# Redesigning a helical minibinder against an Aerococcus PTS EIIA protein

The surface this binder covers is a stretch of strand, loop and helix, with hydrophobic side chains in the middle and charged ones around the rim. It belongs to a PTS EIIA type-2 domain-containing protein from Aerococcus, and the 64-residue minibinder meets it with its first and third helices. Nothing here is measured: the structures are modelled, and every effect on binding is a computational judgment of the modelled interface.

Target sequence: MSNYLDFYYYKYEGDSNKKLFFEKILNQLGSDYFSDDVLLQQELIEREDEGCSIIADGLAMPHIVSTSIVRNVVAVVSIPRSFSGWFQKMSVDTAIILLVKEDNKADELEEIQNIIKKLSIDKNCEFIRVANVEDIEELLMFRK

Starting binder: MRSREIFIMLIIELIEEVLKEEGNENYEEVAEDFRKEIEGLDDSSLHGLLVYLIKIMRAVRRRR

Predicted structure:
Amino acid sequence: MSNYLDFYYYKYEGDSNKKLFFEKILNQLGSDYFSDDVLLQQELIEREDEGCSIIADGLAMPHIVSTSIVRNVVAVVSIPRSFSGWFQKMSVDTAIILLVKEDNKADELEEIQNIIKKLSIDKNCEFIRVANVEDIEELLMFRK
Amino acid sequence: MRSREIFIMLIIELIEEVLKEEGNENYEEVAEDFRKEIEGLDDSSLHGLLVYLIKIMRAVRRRR
């Protein structure tokens, strides 16, 4: 169990619109994680416009380091209806949103590194798209 | 500033880990040389590099 990275899970059933998508996710997380949700939403959209965040078939990793973030969180978002056009004509059915604050201790950064290392394995990327929330949390938050 | 330092650290840590797993005895030197090369990239390039590195490392690990 991680002491330095929070885990969140959400099912997104809205339209394929990134502004709405990030707005809903930030609203679900609430103010415990960030000090300025409007600025953070804007920063996330700008980051997505700068380059593709798709890391595997059907799976995107939107990510940002921001002064607006006050607690690190990984949010896994299942998109049962699929998000068409996440980048160009590519669709995703899962997003792993990594929100990282600016000031981190070594232990905090190790938890973030663990997430990235897990996502460098094909079986984990495939698993996250289909597994239940408890199994996803176990995969991402335990250091094995 | 801080943002890009965190991205650079994430990139380098992933490279070091894979090189160490592959038995490269010089993984720290190789990673440090790479770090010097990517420090000059703009933020957009660093974000893209992280995404592509994840993809590349999965391909390398798949072959094992």
């Amino acid at each position: 169990m991680s002491n330095y990275l929070d885990f969140y899970y959400y099912k997104y059933e809205g339209d394929s619109n990134k502004k709405l998508f990030f707005e809903k996710i930030l609203n679900q997380l609430g103010s415990d994680y960030f000090s300025d949700d409007v600025l953070l939403q804007q920063e996330l959209i700008e980051r997505e416009d700068e380059g593709c965040s798709i890391i595997a078939d059907g799976l995107a990793m939107p990510h940002i380091v921001s002064t607006s973030i006050v607690r690190n969180v990984v949010a896994v978002v299942s998109i049962p209806r699929s998000f068409s056009g996440w980048f160009q004509k590519m669709s995703v059915d899962t997003a792993i949103i990594l929100l990282v604050k600016e000031d981190n201790k070594a232990d905090e950064l190790e938890e973030i590194q663990n997430i990235i290392k897990k996502l460098s394995i094909d079986k984990n990327c495939e698993f996250i798209r289909v597994a239940n929330v408890e199994d996803i949390e176990e995969l991402l938050m335990f250091r094995k | 500033m801080r943002s890009r330092e965190i991205f650079i650290m994430l990139i380098i840590e992933l490279i070091e880990e894979v090189l160490k797993e592959e038995g490269n005895e010089n993984y720290e030197e190789v990673a440090e040389d790479f770090r010097k090369e990517i420090e000059g990239l703009d933020d957009s390039s660093l974000h893209g590099l992280l995404v592509y590195l994840i993809k590349i490392m999965r391909a390398v690990r798949r072959r094992r």

Each round changes the baseline, meaning the best binder so far.

## Round 1: Val51

We begin with valine 51 to isoleucine, where the valine rests against target Ser53. Honestly, the mutant looks like a wash in the prediction, so the baseline stays. Isoleucine also reaches target Ile55 and His63, while binder Ser44 loses its hydrogen bond to the target's Glu50 backbone. The extra carbon fits without evident benefit.

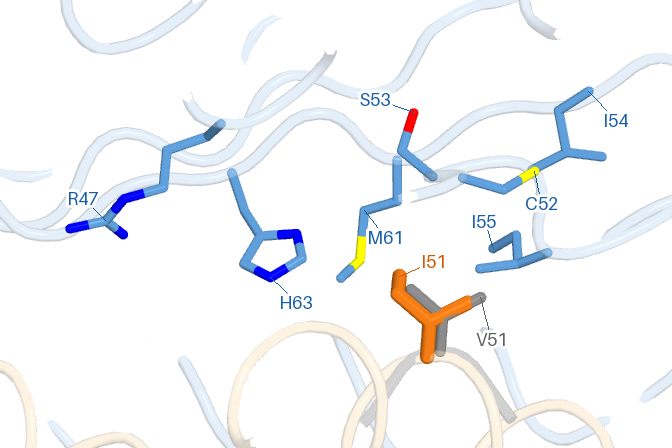
Valine 51 to isoleucine near target Ser53, Ile55 and His63, with the old side chain gray, the new one orange and target residues blue. Here and below, any dashes link polar atoms that lie close in one sampled model; a bond that most other predictions lack is treated as absent in the text.

## Round 2: Arg58

Next is arginine 58 to alanine. The arginine hydrogen-bonds to the target's Ile55 backbone, lies against Ala56 and Leu119 through Asp122, and forms a salt bridge with Asp122. Of the two, baseline and variant, neither is predicted to bind better. Alanine only grazes Ser120 and Asp122. Perhaps the arginine's polar contacts barely repay the cost of shedding water.

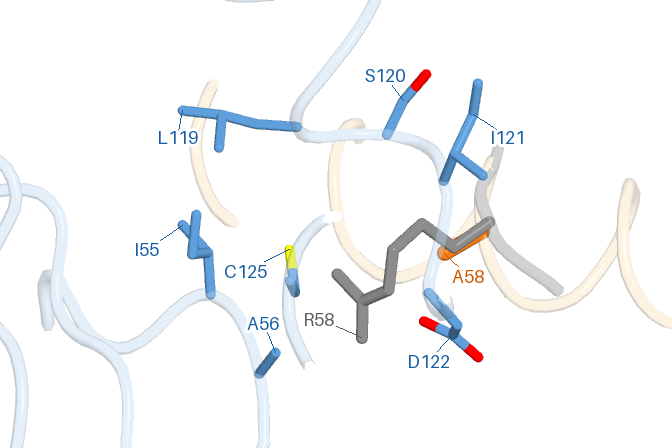
Arginine 58 to alanine near target Ile55, Ser120 and Asp122.

## Round 3: Arg2 and Arg58

Arginine 2 to lysine, at a contact with target Glu102, joins arginine 58 to alanine. Where both changes are made, predicted affinity is preserved. Lysine brushes Glu102 and alanine touches target Asp122, so neither arginine seems essential.

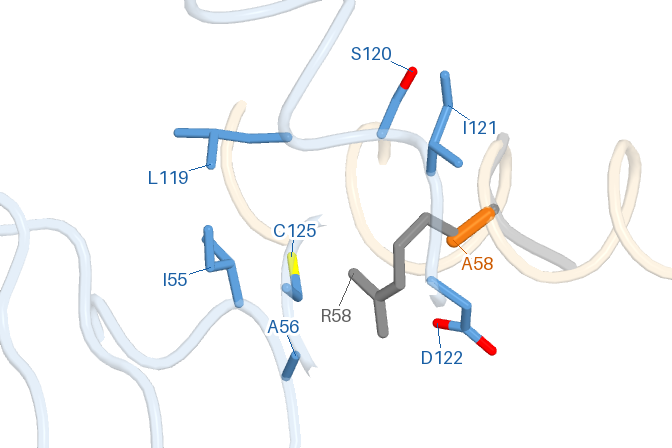
Arginine 58 to alanine beside target Ile55, Ser120 and Asp122.

## Round 4: Met9 and Glu17

This round pairs methionine 9 to arginine with glutamate 17 to aspartate. The methionine touches target Leu109, and the glutamate forms a salt bridge with target Lys117. Placed in the baseline, the pair leaves computed binding where it was. Both contacts survive, probably because arginine has a greasy stem and aspartate keeps the charge.

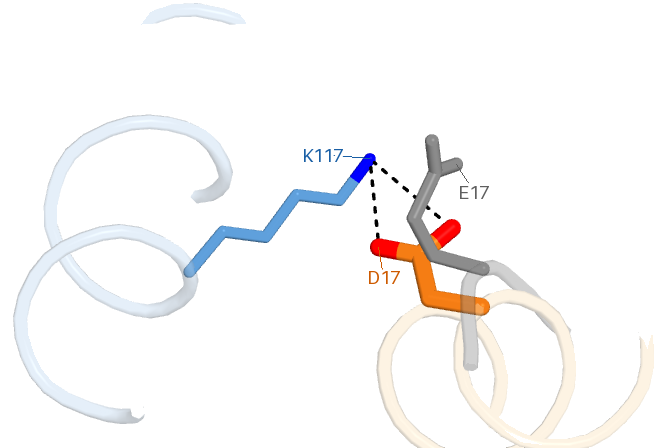
Glutamate 17 to aspartate opposite target Lys117.

## Round 5: Met9 and Arg61

Now methionine 9 to glutamate, at the target Leu109 contact, comes with arginine 61 to histidine. The arginine hydrogen-bonds to target Ser120 and the Lys117 backbone. Compared with the baseline, the pair is predicted to preserve affinity. Glutamate skims target Gln113, and histidine bonds to the Ser120 backbone. The first helix loses a few contacts but gains a backbone hydrogen bond from Met1 to target Asn104, which may compensate.

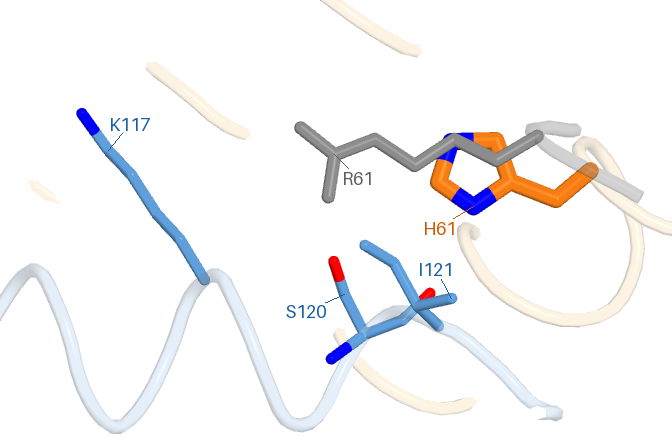
Arginine 61 to histidine near target Lys117, Ser120 and Ile121.

## Round 6: Met9 and Arg61

The same residues, facing target Leu109 and Lys117/Ser120, now take methionine 9 to alanine and arginine 61 to isoleucine. Honestly, the modelled result looks like a wash. Alanine grazes target Gln113, and isoleucine grazes Ser120 and Ile121. Arg61's hydrogen bonds appear dispensable in this setting.

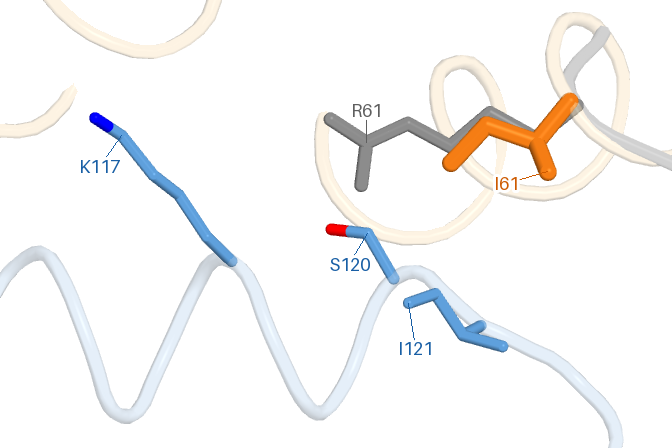
Arginine 61 to isoleucine near target Lys117, Ser120 and Ile121.

## Round 7: Ser3 and Ser44

Serine 3 to alanine goes with serine 44 to alanine. Ser3 touches target Val65, and Ser44 hydrogen-bonds to the target's Glu50 backbone. Neither variant nor baseline is the better predicted binder. Both alanines keep their neighbors, and the backbones of Ala3 and Met1 gain hydrogen bonds to target Glu102 and Asp103, respectively. Neither hydroxyl seems necessary.

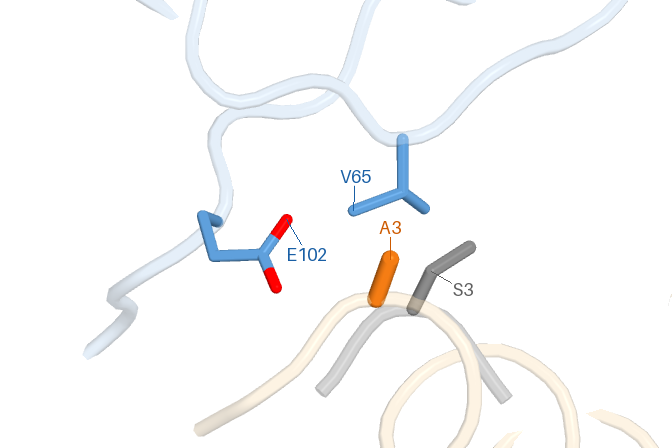
Serine 3 to alanine beside target Val65 and Glu102.

## Round 8: Lys55 and Arg58

Lysine 55 to valine accompanies arginine 58 to alanine, at the salt bridge with target Asp122. The lysine lies along target Ile55 and hydrogen-bonds to the target's Ile54 backbone. With these changes, predicted affinity drops, and the baseline stays. The model cannot place the binder reliably. Since Ala58 alone is tolerated, suspicion falls on valine, which lacks lysine's reach and amino group.

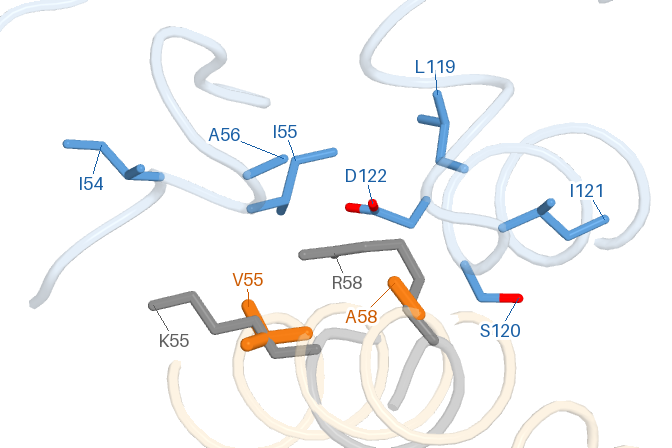
Lysine 55 to valine and arginine 58 to alanine near target Ile54, Ile55 and Asp122.

## Round 9: Glu13 and Val51

Here we have glutamate 13 to arginine and valine 51 to glycine, at contacts with target Gln113 and Ser53, respectively. Together they shift predicted binding unfavorably, and no dependable docked structure emerges. Arginine might repel nearby target Lys117, or glycine might loosen the helix and leave a gap.

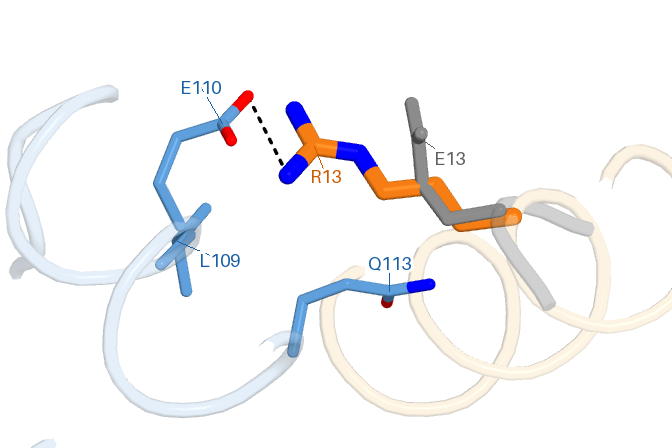
Glutamate 13 to arginine near target Leu109, Glu110 and Gln113.

## Round 10: Ser44

Serine 44 to threonine alters the residue bonded to the target's Glu50 backbone. Against the baseline, it is predicted to preserve affinity. Threonine still touches and hydrogen-bonds to Glu50, as you might expect from such similar chemistry.

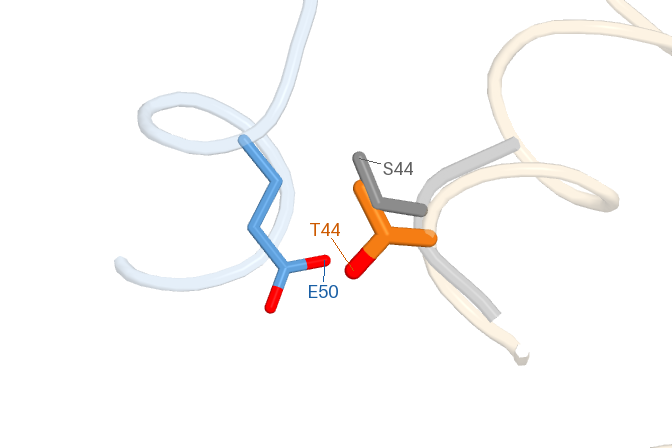
Serine 44 to threonine beside target Glu50.

## Round 11: Leu50 and Arg61

Leucine 50 to alanine is combined with arginine 61 to glycine. The leucine lightly contacts target His63 and Ile116, and the arginine bonds to target Lys117 and Ser120. Honestly, this looks like a big predicted step backward, with the binder's placement uncertain. Leu50 may support the binder's core, or glycine may fray the helix end. Arg61's lost bonds alone seem insufficient, given round 6.

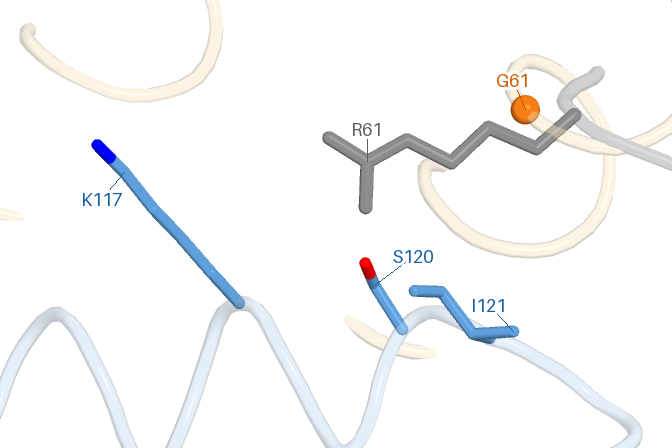
Arginine 61 to glycine near target Lys117, Ser120 and Ile121.

## Round 12: Phe7 and Met57

The changes are phenylalanine 7 to methionine, against target His63 and Val65, and methionine 57 to leucine, against target Ser120. Of the two designs, the better predicted binder is the variant, by a wide margin, and it becomes the baseline. Both residues keep their partners. Binder Ser3, Leu10 and Leu50 now settle against target Glu102, Leu109 and His63, respectively, although Ser44 loses its hydrogen bond. The helices may seat better, but neither change can claim the credit alone.

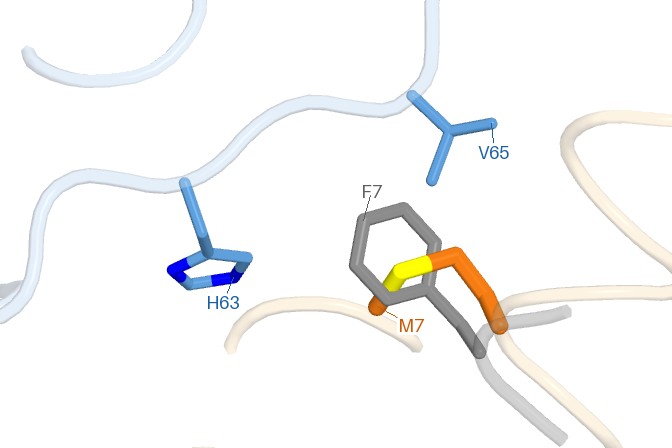
Phenylalanine 7 to methionine against target His63 and Val65.

## Round 13: Ile54 and Lys55

Isoleucine 54 to tyrosine comes with lysine 55 to methionine. The isoleucine sits among target Ile55, Met61 and Ile116, and the lysine bonds to the target's Ile54 backbone. Where both are changed, predicted affinity plunges and no trustworthy complex forms. Tyrosine may be too bulky for that hydrophobic patch, and methionine cannot donate lysine's hydrogen bond.

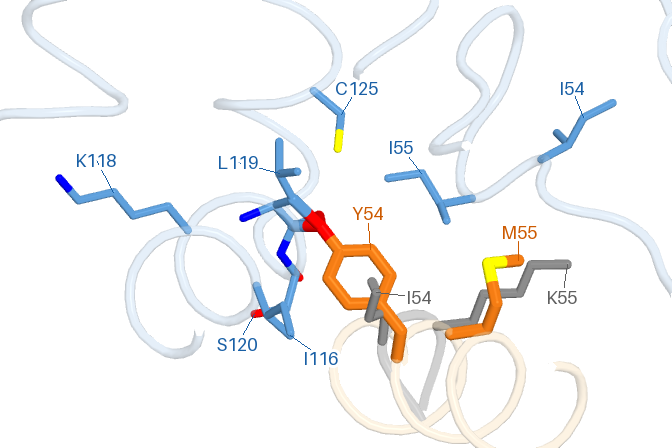
Isoleucine 54 to tyrosine and lysine 55 to methionine near target Ile54, Ile55 and Ile116.

## Round 14: Ser44

Serine 44 to glycine removes a side chain resting on target Glu50. Placed in the baseline, it leaves predicted binding unchanged. Glycine hardly reaches Glu50, suggesting this contact contributes little.

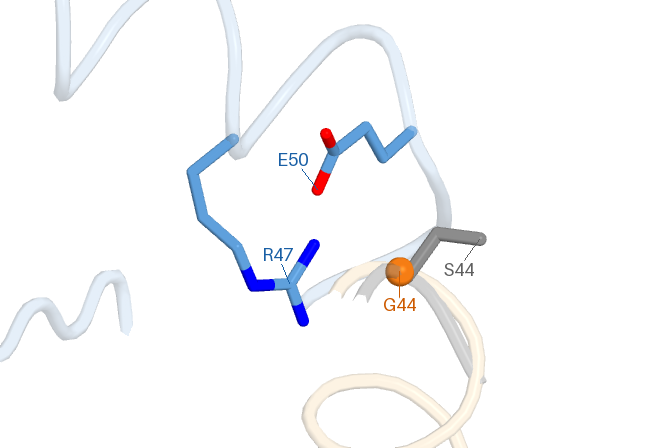
Serine 44 to glycine near target Arg47 and Glu50.

## Round 15: Ile54

Isoleucine 54 to valine trims the residue facing target Ile55, Met61 and Ile116. Compared with the baseline, it is predicted to enhance affinity, and it is carried forward. Valine touches target Ile55 and Ser120, and binder Glu13 gains contact with target Lys117, while binder Val51, Arg58 and Arg62 give up some contacts. That tally doesn't explain the gain, though a smaller side chain may relieve crowding.

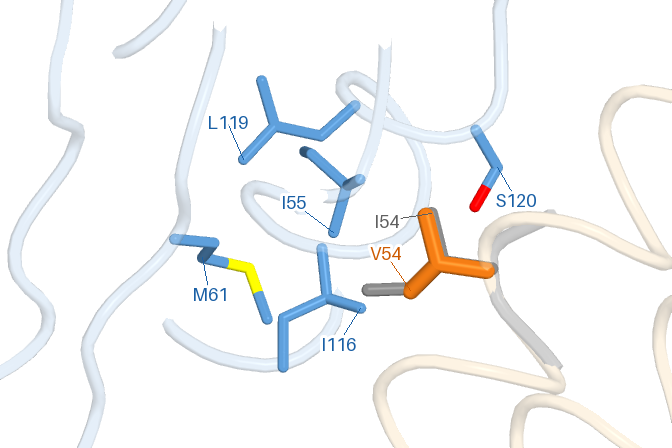
Isoleucine 54 to valine among target Ile55, Met61, Ile116 and Ser120.

## Round 16: Arg58

Arginine 58 to alanine returns on the new baseline, where the arginine still bonds to the target's Ile55 backbone and Asp122. Honestly, the prediction looks like a wash. Alanine retains only target Ser120, again suggesting that the arginine's network is optional.

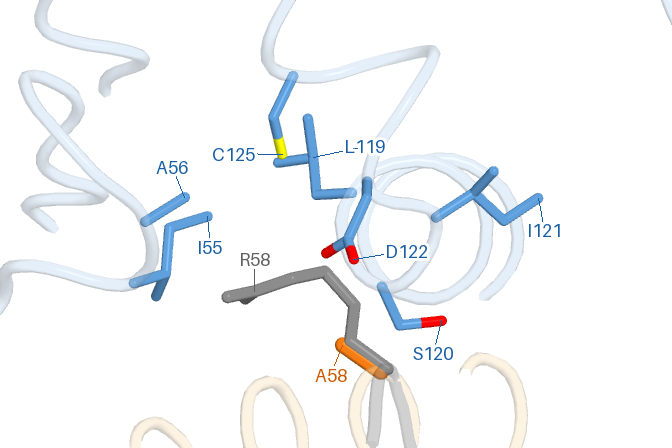
Arginine 58 to alanine near target Ile55, Ser120 and Asp122.

## Round 17: Leu57 and Arg61

Leucine 57 to valine is paired with arginine 61 to alanine. Leucine touches target Ser120, while arginine touches Ile121 and bonds to the Lys117 and Ser120 backbones. Of the two designs, the baseline is by far the better predicted binder. Valine still meets Ser120, but alanine has no lasting target contact. Valine's poorer helix propensity could be responsible, as could shrinking two neighboring side chains together.

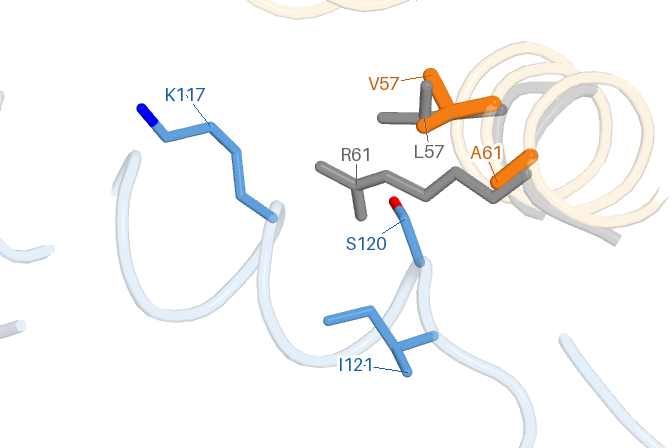
Leucine 57 to valine and arginine 61 to alanine near target Lys117, Ser120 and Ile121.

## Round 18: Arg2 and Glu13

Arginine 2 to lysine joins glutamate 13 to aspartate. The arginine just brushes target Glu102, and the glutamate touches target Gln113 and forms a salt bridge with Lys117. With both changes, predicted affinity climbs, and this becomes the baseline. Lysine still brushes Glu102, and aspartate keeps Gln113 and the salt bridge. A shorter acid may pair with less loss of flexibility, but the contacts offer little explanation and neither change is tested alone.

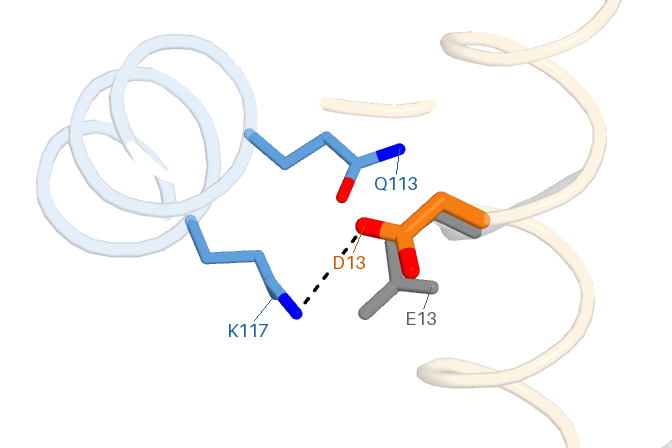
Glutamate 13 to aspartate beside target Gln113 and Lys117.

## Round 19: Ile6 and Leu10

Isoleucine 6 to histidine goes with leucine 10 to valine. The isoleucine contacts target Val65 and Leu109, and the leucine contacts Leu109, Ile112 and Ile116. In the baseline, the pair shifts predicted binding very unfavorably, leaving no convincing bound arrangement. A polar ring and a shorter side chain probably cover this greasy patch poorly, though their effects can't be separated.

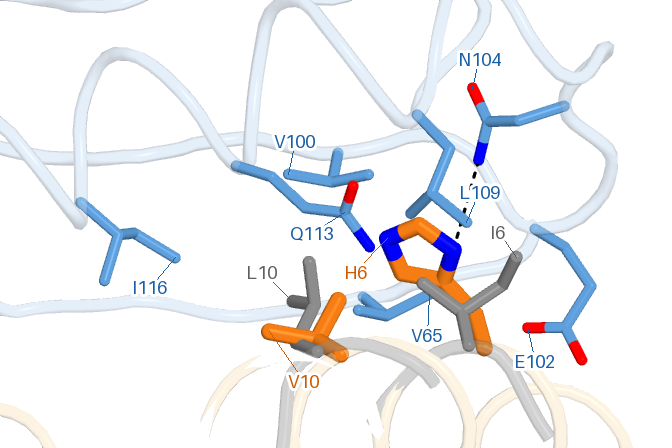
Isoleucine 6 to histidine and leucine 10 to valine near target Val65, Leu109 and Ile116.

## The best design and what this target wants

The round 18 design is best overall, carrying Lys2, Met7, Asp13, Val54 and Leu57. Its modelled interface is confident, and it is predicted to bind far better than the start.

Final binder: MKSREIMIMLIIDLIEEVLKEEGNENYEEVAEDFRKEIEGLDDSSLHGLLVYLVKILRAVRRRR

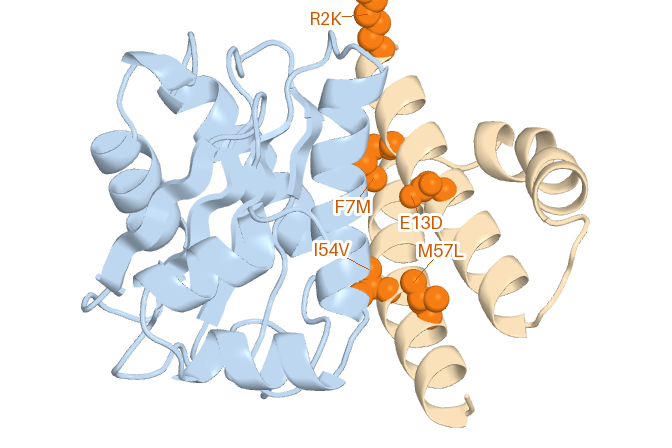
The final complex, with the target pale blue, the binder pale orange and side chains that differ from the start as orange spheres.

The predictions favor medium-sized nonpolar side chains in the center: binder Ile6, Met7, Leu10, Leu14 and Leu50 over target His63, Val65, Leu109, Ile112 and Ile116, with Val54 and Leu57 toward target Ile55 and Ser120. Valine over isoleucine at 54 is the only gain traced to a single change. Around that center, they favor acids at binder positions 13 and 17 facing target Lys117, and Lys55 reaching the target's Ile54 backbone. Binder positions 9, 44 and 58 look forgiving, while 61 accepts histidine or isoleucine in the pairs tried.

The warnings all come from paired changes, so treat them as suspects. The predictions discourage bulk at 54, losing Lys55, a positive charge at 13, glycine at 51 or 61, a polar residue at 6, and shrinking Leu10, Leu50, or Leu57 and Arg61 together.